# Fitting a minibinder to a helical patch on phytoene synthase

A methionine lies at the heart of this site on Photobacterium phytoene synthase, touched by both interface helices of a 74-residue minibinder. Around it is a mostly helical, hydrophobic surface with some lysines and other polar residues.

Target sequence: MTEFSQSTIVSQLSVAFLQGGHKVTAKHGKTFYFASLFMGKRHAERSYCLYQFCRYLDDLADNQGNSSSKLNQFRQRLIENKTERDTVFLTESFELPINPILDLIDGFLFDQNEPAIDSKRELLTYCYRVAGTVGIMMCHALEVDDRSAFKYAIDLGIAMQLTNIARDVFEDAQLGRRYVPSNWLHGMTPLEIEQAPSHHCDIFYARKKLLSLAEQYYSSGMSGLSYLPKQSRLSIYIAAKCYQAIGFQIEREPDFTVRATVSMAKKCSLTAKCMLHFILSNGTRRWHRPHDKGLHTNIVNVLGL

Starting binder: DEPKAVVIVMGKVLEFAYRKNGGKLSDDAKLLLEMALDVAERHGLIDDEELRKHHNDGSRYRAFIRLYRRLRRE

Predicted complex (target, then binder):
Amino acid sequence: MTEFSQSTIVSQLSVAFLQGGHKVTAKHGKTFYFASLFMGKRHAERSYCLYQFCRYLDDLADNQGNSSSKLNQFRQRLIENKTERDTVFLTESFELPINPILDLIDGFLFDQNEPAIDSKRELLTYCYRVAGTVGIMMCHALEVDDRSAFKYAIDLGIAMQLTNIARDVFEDAQLGRRYVPSNWLHGMTPLEIEQAPSHHCDIFYARKKLLSLAEQYYSSGMSGLSYLPKQSRLSIYIAAKCYQAIGFQIEREPDFTVRATVSMAKKCSLTAKCMLHFILSNGTRRWHRPHDKGLHTNIVNVLGL
Amino acid sequence: DEPKAVVIVMGKVLEFAYRKNGGKLSDDAKLLLEMALDVAERHGLIDDEELRKHHNDGSRYRAFIRLYRRLRRE
């Protein structure tokens, strides 16, 4: 008799993710959710299951009483292969490698300890841990077979996280967090950032430095789109372009306290352009480039491929 | 609603590409058509059984464009 629990769990997770995804993962989920509307049912549901898993790990980190202890205990159970049925189901069904999950957990643990990044190396290490790893896991969710794709997926993840950091400088400061390297801000603390004039020159230029860096990773990541199955290739391209557009909006907004957003009308306009580029430039086949290993220099010690 | 907006955007692009290519779809546009049909079916905007009655790219294109034009008018 076929076990219905696997099919039922996937369907239940997909529904729960749709209902709750906006509320729980608003920082990372809104642009991806829009892009996921262009996926077929199978890959969309698998993507939502992955995001629900990442949300679960983040919830373990956010428990005020024993948050670090609960996430550390989960980390240890994962190493010992003693996790809950839903975790085993997800990791086996998606063939998720363990090391990206451990790295993601380490990123969430860092978030809980008054994060203050001092250098570009620390910045890129953090972006890999919380978003580059998700890029790898997304390759598995989208059923990418060629492991050569992973380095490009890492780069898209890093690019999107750099964009998020640039967007959220004020909001992060309100939470006592600084992800902008201290040597780009002359050592400003989160409190000093929160109390800074809204058009502070050093903050404005630090955001531009983040976005200039992000452009290198967007360019690399988008050059690997041909590794994706056709059913998800357009969706990921739309996601990348919509995220990149957040960066362009940030560059046009000198007030760092205004959170940049991209309107639905702009997302639709970008989508139409992505589709035309997809058709008229002979698809993504002409965009492929050999990977620039220089983009991974600052993360070689944490890559666990 | 967002699924209808998605199908409308895809319909606009496919119709433009069809006209630009002399009333035919390029191979890349045929790929996009099949993605658009999958998206429409996923969101319950087109019935998979009805869609399977259309066996060639031209008929499938016209089925999708009929849906797109109906949604645009709403």
């Amino acid at each position: 008799m076929t076990e219905f629990s696997q099919s039922t769990i996937v369907s239940q997770l997909s529904v729960a993710f749709l209902q709750g995804g906006h509320k729980v993962t608003a920082k990372h989920g809104k642009t991806f959710y829009f892009a996921s509307l262009f996926m077929g049912k199978r890959h969309a549901e698998r993507s939502y299951c992955l995001y629900q898993f990442c949300r679960y790990l983040d919830d373990l980190a956010d428990n005020q009483g024993n948050s670090s202890s609960k996430l550390n205990q989960f980390r240890q159970r994962l190493i010992e292969n003693k996790t809950e049925r839903d975790t085993v189901f997800l990791t086996e069904s998606f063939e998720l490698p363990i090391n990206p999950i451990l790295d993601l957990i380490d990123g969430f643990l860092f978030d809980q300890n008054e994060p203050a990044i001092d250098s570009k190396r620390e910045l890129l290490t953090y972006c890999y841990r919380v978003a580059g790893t998700v890029g790898i896991m997304m390759c598995h969710a989208l059923e990418v077979d060629d492991r050569s794709a992973f380095k490009y997926a890492i780069d898209l993840g890093i690019a999107m996280q750099l964009t998020n950091i640039a967007r959220d400088v004020f909001e992060d400061a309100q939470l006592g967090r600084r992800y902008v390297p201290s040597n780009w801000l002359h050592g400003m603390t989160p409190l000093e950032i929160e109390q800074a004039p809204s058009h502070h020159c050093d903050i404005f230029y630090a955001r531009k430095k983040l976005l200039s860096l992000a452009e290198q990773y967007y360019s690399s990541g988008m050059s690997g789109l041909s590794y994706l199955p056709k059913q998800s290739r357009l969706s990921i391209y739309i996601a990348a372009k919509c995220y990149q557009a957040i960066g362009f909006q940030i560059e046009r907004e000198p007030d760092f306290t205004v959170r940049a957003t991209v309107s639905m009308a702009k997302k639709c306009s970008l989508t139409a352009k992505c589709m035309l580029h997809f058709i008229l430039s002979n698809g993504t086949r002409r965009w492929h480039r050999p990977h620039d290993k220089g983009l991974h220099t600052n993360i070689v010690n944490v890559l666990g491929l | 609603d967002e699924p209808k907006a998605v199908v409308i955007v895809m319909g606009k692009v496919l119709e433009f590409a069809y006209r630009k290519n002399g009333g035919k779809l390029s191979d890349d546009a045929k790929l996009l058509l099949e993605m658009a049909l999958d998206v429409a079916e996923r969101h319950g905007l087109i019935d998979d059984e009805e869609l399977r009655k259309h066996h060639n790219d031209g008929s499938r294109y016209r089925a999708f464009i009929r849906l797109y034009r109906r949604l645009r008018r709403e």

Every structure here is predicted, and every change in binding is a computer model's judgment of that structure, with nothing measured. Each mutant is compared with the baseline, meaning the best design so far.

## 1. D28E

Binder Asp28, in helix 2, rests against target Ile279 and Asn282. Lengthening it to glutamate has a neutral predicted effect, and the starting design stays the baseline. Glu28 keeps the same charge and partners, which probably explains the tie.

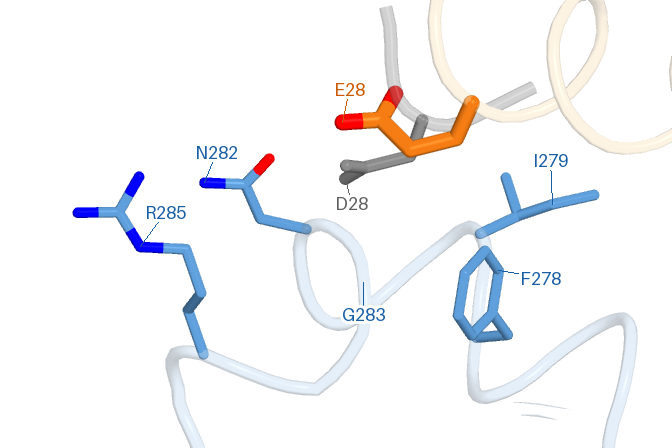
D28E near target Ile279 and Asn282, with the old side chain gray, the new one orange and target residues blue. Here and below, any dashes link polar atoms that lie close in one sampled model; the description keeps to bonds found in a majority of the models.

## 2. L31F

Leu31, on the binder's second helix, touches target Lys230 and Phe278. The mutant is a better predicted binder and becomes the baseline. Phe31 keeps both partners and adds Gln231, while binder Asp28 gains a salt bridge to Lys230. The broader ring plausibly covers this patch more fully, outweighing losses such as binder Met35's contact with target Leu234.

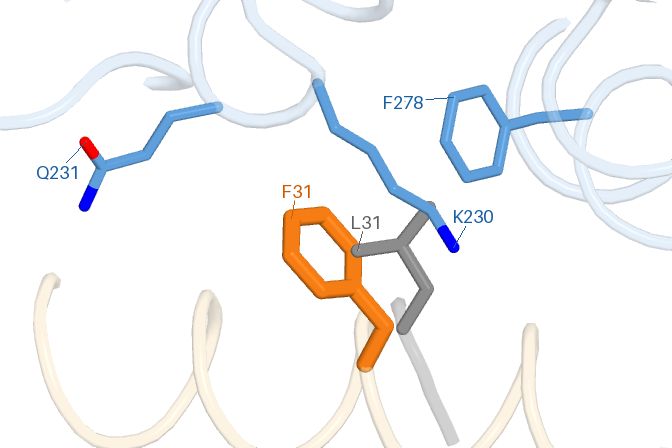
L31F beside target Lys230, Gln231 and Phe278.

## 3. F16M and D28F

Binder Phe16, in helix 1, lies on target Leu276, while Asp28 pairs with target Lys230 and touches Asn282. The modelled interface deteriorates sharply, so neither substitution is kept. Met16 only grazes Leu276, Phe28 meets target Gly283 and cannot form the salt bridge, and binder Phe31 loses target Phe278. Lost packing, lost charge pairing or both could be responsible.

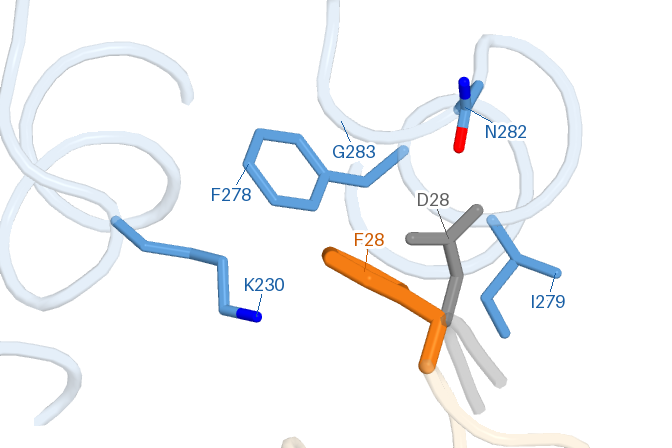
D28F with target Lys230, Asn282 and Gly283.

## 4. V6F and R42A

In helix 1, binder Val6 sits against target Leu37 and Phe38. In helix 2, Arg42 hydrogen-bonds to the target backbone at Leu37 and Met39 and leans on Lys41. This mutant comes out far behind in the prediction and is dropped. It cannot be placed reliably on the target, so crowding by the new ring and loss of the hydrogen bonds are only possible explanations.

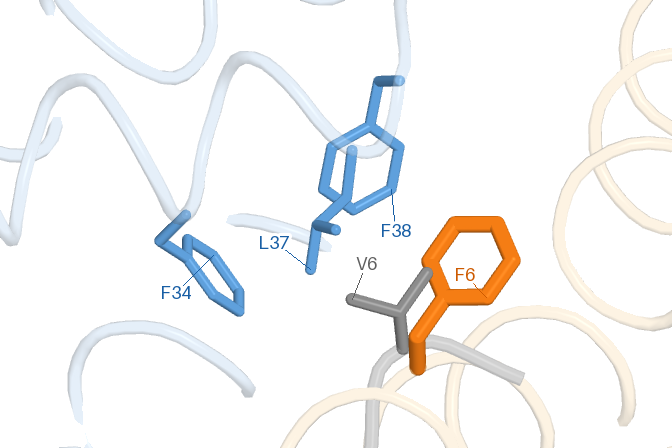
V6F with target Phe34, Leu37 and Phe38.

## 5. F31I and R42L

These substitutions replace the binder's ring against target Lys230, Gln231 and Phe278, along with its backbone-bonding arginine. The predicted effect is strongly negative, and the baseline stands. No trustworthy binding arrangement emerges. Isoleucine lacks the ring's flat face and leucine's side chain cannot donate hydrogen bonds, so either might contribute.

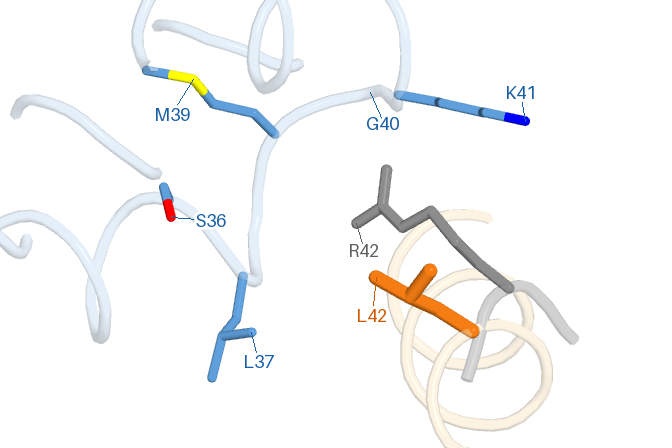
R42L near target Leu37, Met39 and Lys41.

## 6. V9T and D28E

Binder Val9, in helix 1, nestles among target Cys268, Thr271 and Ala272, and Asp28 still engages target Lys230 and Asn282. The modelled interface improves, and both substitutions join the baseline.

Thr9, shaped much like valine but bearing a hydroxyl, keeps the same neighbours. Glu28 lies along target Phe278, Ile279 and Asn282, without the salt bridge in this model. It is tempting to credit threonine because D28E alone is neutral, but that comparison lacks Phe31, and glutamate's reach may matter more beside the ring.

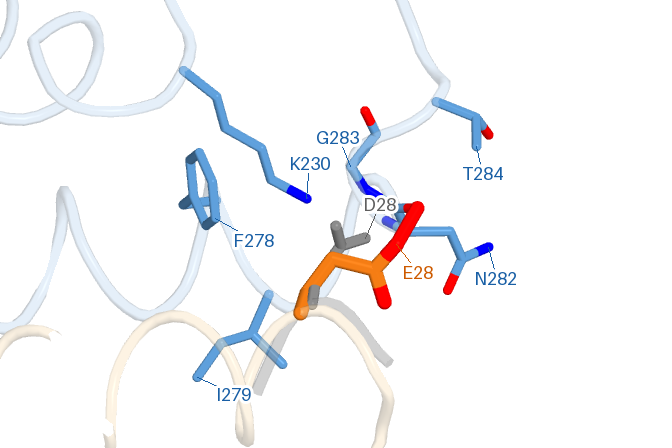
D28E with target Lys230, Phe278, Ile279 and Asn282.

## 7. V39I and E41R

On binder helix 2, Val39 only brushes target Leu37, and Glu41 has no consistent partner on the target. The mutant is superior by the score, so both substitutions are carried forward. Ile39 now reaches target Phe38, suggesting that its extra carbon fills a hydrophobic gap. Arg41 also lacks a steady target contact, but it could contribute through overall charge or helix stability.

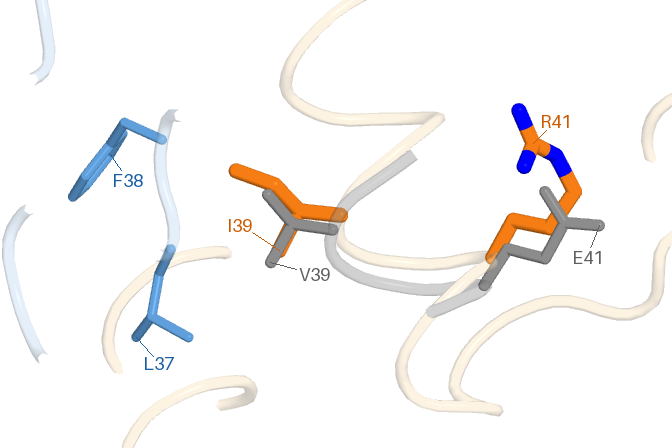
V39I and E41R with target Leu37 and Phe38.

## 8. L14R and S26R

Binder Leu14, in helix 1, makes glancing contact with target Met275, as the loop residue Ser26 does with target Ile279. The double arginine mutant is a much poorer predicted binder and is discarded. Its position on the target is uncertain. Long, charged side chains may be hard to accommodate beside this hydrophobic surface, or losing Leu14 may disturb the binder's own fold.

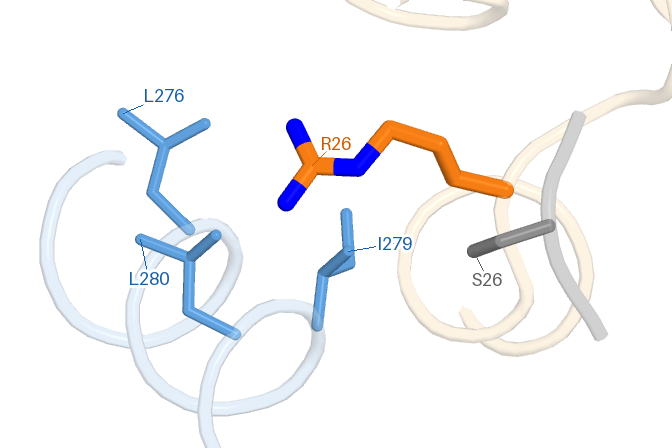
S26R laid onto the earlier design's pose, near target Leu276, Ile279 and Leu280.

## 9. E2M and M10F

In binder helix 1, Glu2 touches target Met264, and Met10 spans target Phe38 and Met275. The prediction comes out about level, leaving the baseline unchanged. Met2 adds target Tyr33, Phe34 and Leu37, and Phe10 keeps methionine's partners. Losses elsewhere may cancel the gain, including binder Ile39's contact with Phe38.

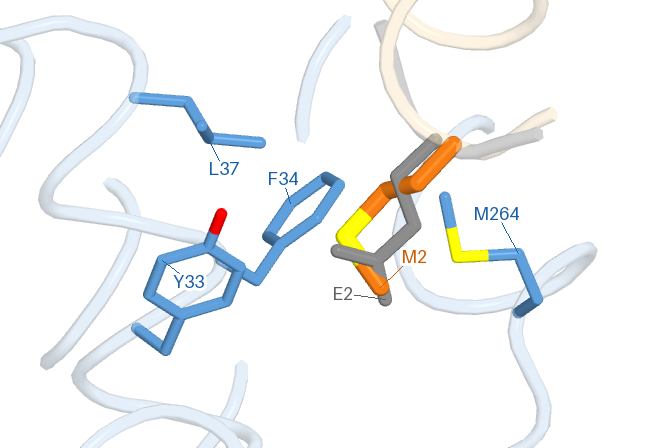
E2M among target Tyr33, Phe34, Leu37 and Met264.

## 10. E2Q and R42Q

Binder Glu2 rests on target Met264, and in this baseline Arg42 hydrogen-bonds to the backbone of target Met39. The modelled interface is about as good with the glutamines, which are not adopted. Gln2 stays on Met264, while Gln42 loses the hydrogen bond and merely skims target Lys41. That bond therefore looks dispensable here, which cautions against blaming mutants 4 and 5 on arginine loss alone.

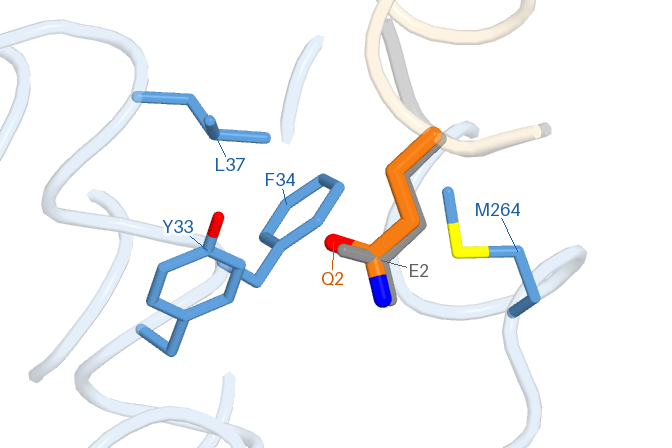
E2Q near target Tyr33, Phe34, Leu37 and Met264.

## 11. E2H and M10E

The binder's Glu2 on target Met264 and its Met10 on target Phe38 and Met275 are replaced again. The predicted effect is roughly neutral, so the baseline holds. Both new residues retain those partners, and binder Met35 shifts from target Phe38 to Met39. The contacts do not explain why a charge is tolerated in such hydrophobic surroundings.

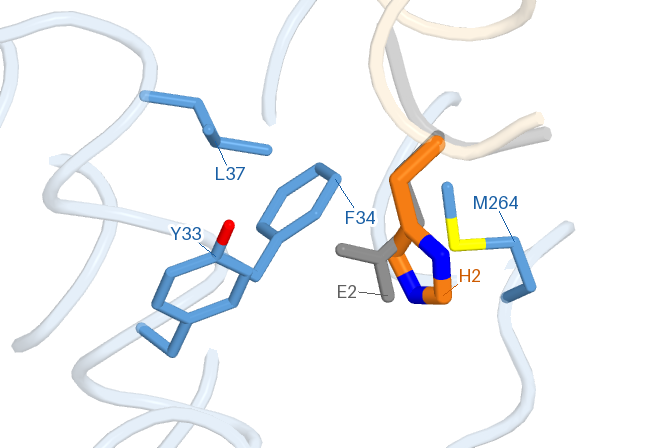
E2H beside target Tyr33, Phe34, Leu37 and Met264.

## 12. A17H and F31A

Binder Ala17, in helix 1, scarcely reaches target Ile279, while Phe31 covers target Lys230, Gln231 and Phe278. This mutant is inferior by the score and is set aside. His17 settles against Ile279, but Ala31 has no lasting contact, and binder Glu28 loses the salt bridge to Lys230 that it makes in the current baseline. Removing the ring probably costs more than histidine returns.

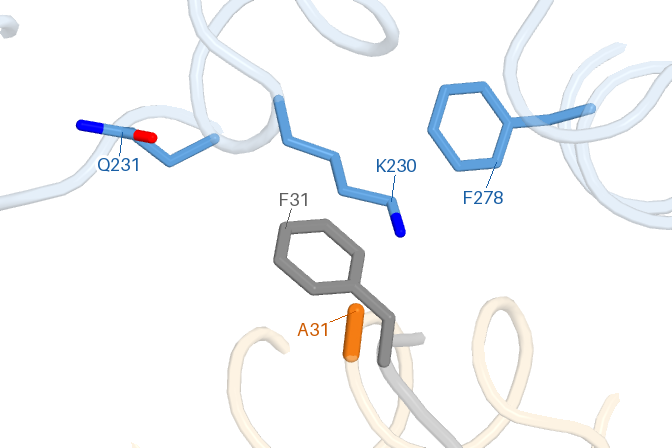
F31A with target Lys230, Gln231 and Phe278.

## 13. L32H and D38T

On binder helix 2, Leu32 lies against target Met275, Phe278 and Ile279, and Asp38 just grazes target Gln231. The mutant is a comparable predicted binder and does not displace the baseline. His32 keeps leucine's partners, perhaps because it fills similar space, and Thr38 makes no regular target contact. Binder Phe31 loses Phe278 without an evident net cost.

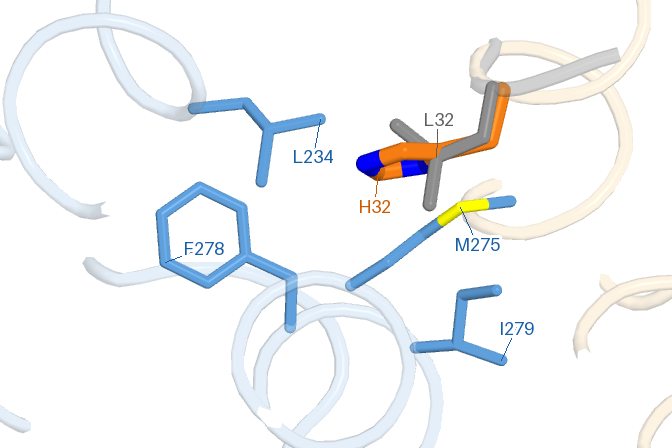
L32H among target Leu234, Met275, Phe278 and Ile279.

## 14. V13A and F31D

Binder Val13, in helix 1, fits against target Ala272, Met275 and Leu276, and Phe31 occupies its patch by target Lys230. The modelled interface deteriorates badly, and both substitutions are rejected. Ala13 keeps the same neighbours with less bulk. Asp31 forms a salt bridge to Lys230, but binder Glu28 loses its own, so the mutant seems to give up the ring's packing merely to move a charge pair.

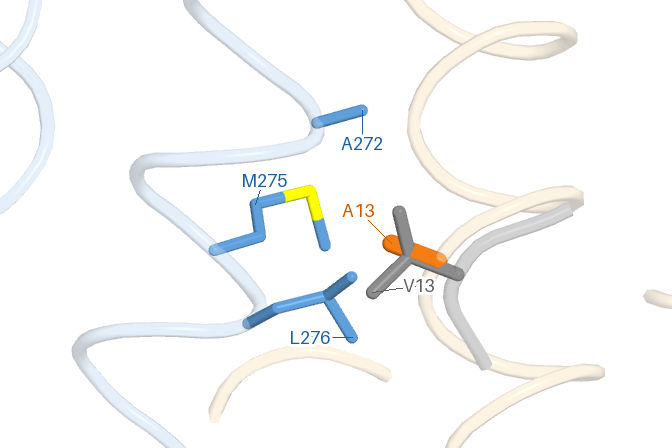
V13A against target Ala272, Met275 and Leu276.

## 15. V13I and F31L

Binder Val13, on target Ala272, Met275 and Leu276, gains a carbon, while Phe31, on target Lys230, Gln231 and Phe278, reverts to leucine. The pair falls far behind in the prediction and is not kept. Ile13 retains its partners, but Leu31 misses Gln231, and binder Ala29 loses target Ile279. Mutant 2 suggests that the reversion explains some of the drop, and isoleucine may also fit awkwardly against the target helix.

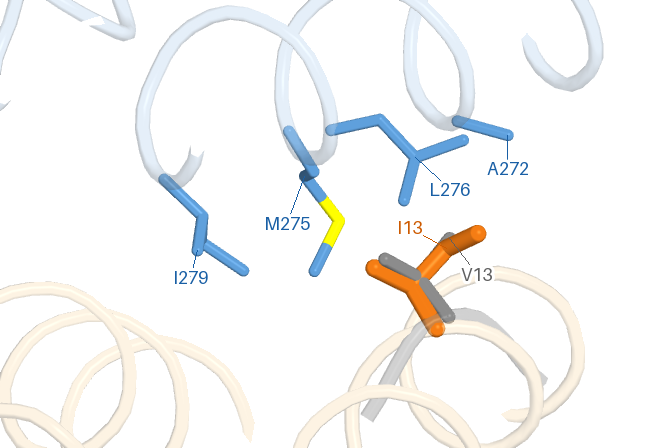
V13I beside target Ala272, Met275, Leu276 and Ile279.

## 16. V13Y and F31E

Tyrosine replaces the binder valine facing target Ala272, Met275 and Leu276, and glutamate replaces the ring beside target Lys230. The result is a far poorer predicted binder, so the baseline remains. There is no dependable model of the complex to inspect. Tyrosine may be too large for the space, and glutamate is unlikely to reproduce the ring's packing.

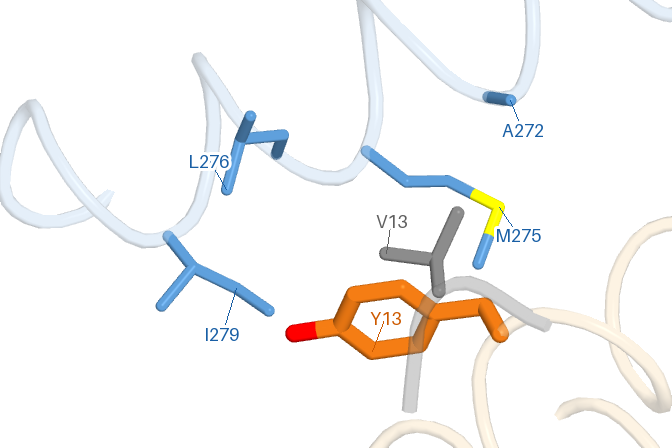
V13Y with target Ala272, Met275, Leu276 and Ile279.

## What this target wants from a binder

The best design is mutant 7, which carries V9T, D28E, L31F, V39I and E41R. It is a far better predicted binder than the starting design, and its interface is modelled with confidence.

Final binder: DEPKAVVITMGKVLEFAYRKNGGKLSDEAKFLLEMALDIARRHGLIDDEELRKHHNDGSRYRAFIRLYRRLRRE

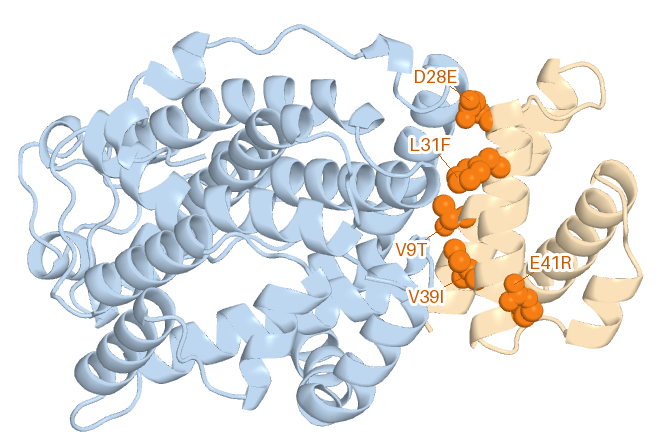
The whole final complex, with the target pale blue, the binder pale orange and side chains that differ from the start as orange spheres.

The predictions favor two helices presenting mostly hydrophobic side chains around target Met275. The clearest preference is for phenylalanine at binder position 31, against target Lys230, Gln231 and Phe278. It is the only gain traced to a single substitution, and every mutant that replaces it falls behind, though each also carries a second change.

Elsewhere on helix 2, the favored design has Glu28 forming salt bridges with target Lys230 and Arg285, Leu32 covering target Met275, Phe278 and Ile279, and Met35 and Ile39 meeting target Phe38. Helix 1 contributes compact side chains at positions 6, 9 and 13, with Phe16 on target Leu276. There appears to be some freedom at binder positions 2, 10 and 32, and glutamine can stand in for Arg42.

On the evidence of paired substitutions, the predictions disfavor large rings at binder positions 6, 13 and 28, methionine in place of Phe16, and arginines at 14 and 26. They favor keeping the close fit of helix 1 while helix 2 supplies an aromatic ring at 31, an acid at 28 and a hydrophobic side chain at 39 long enough to reach target Phe38.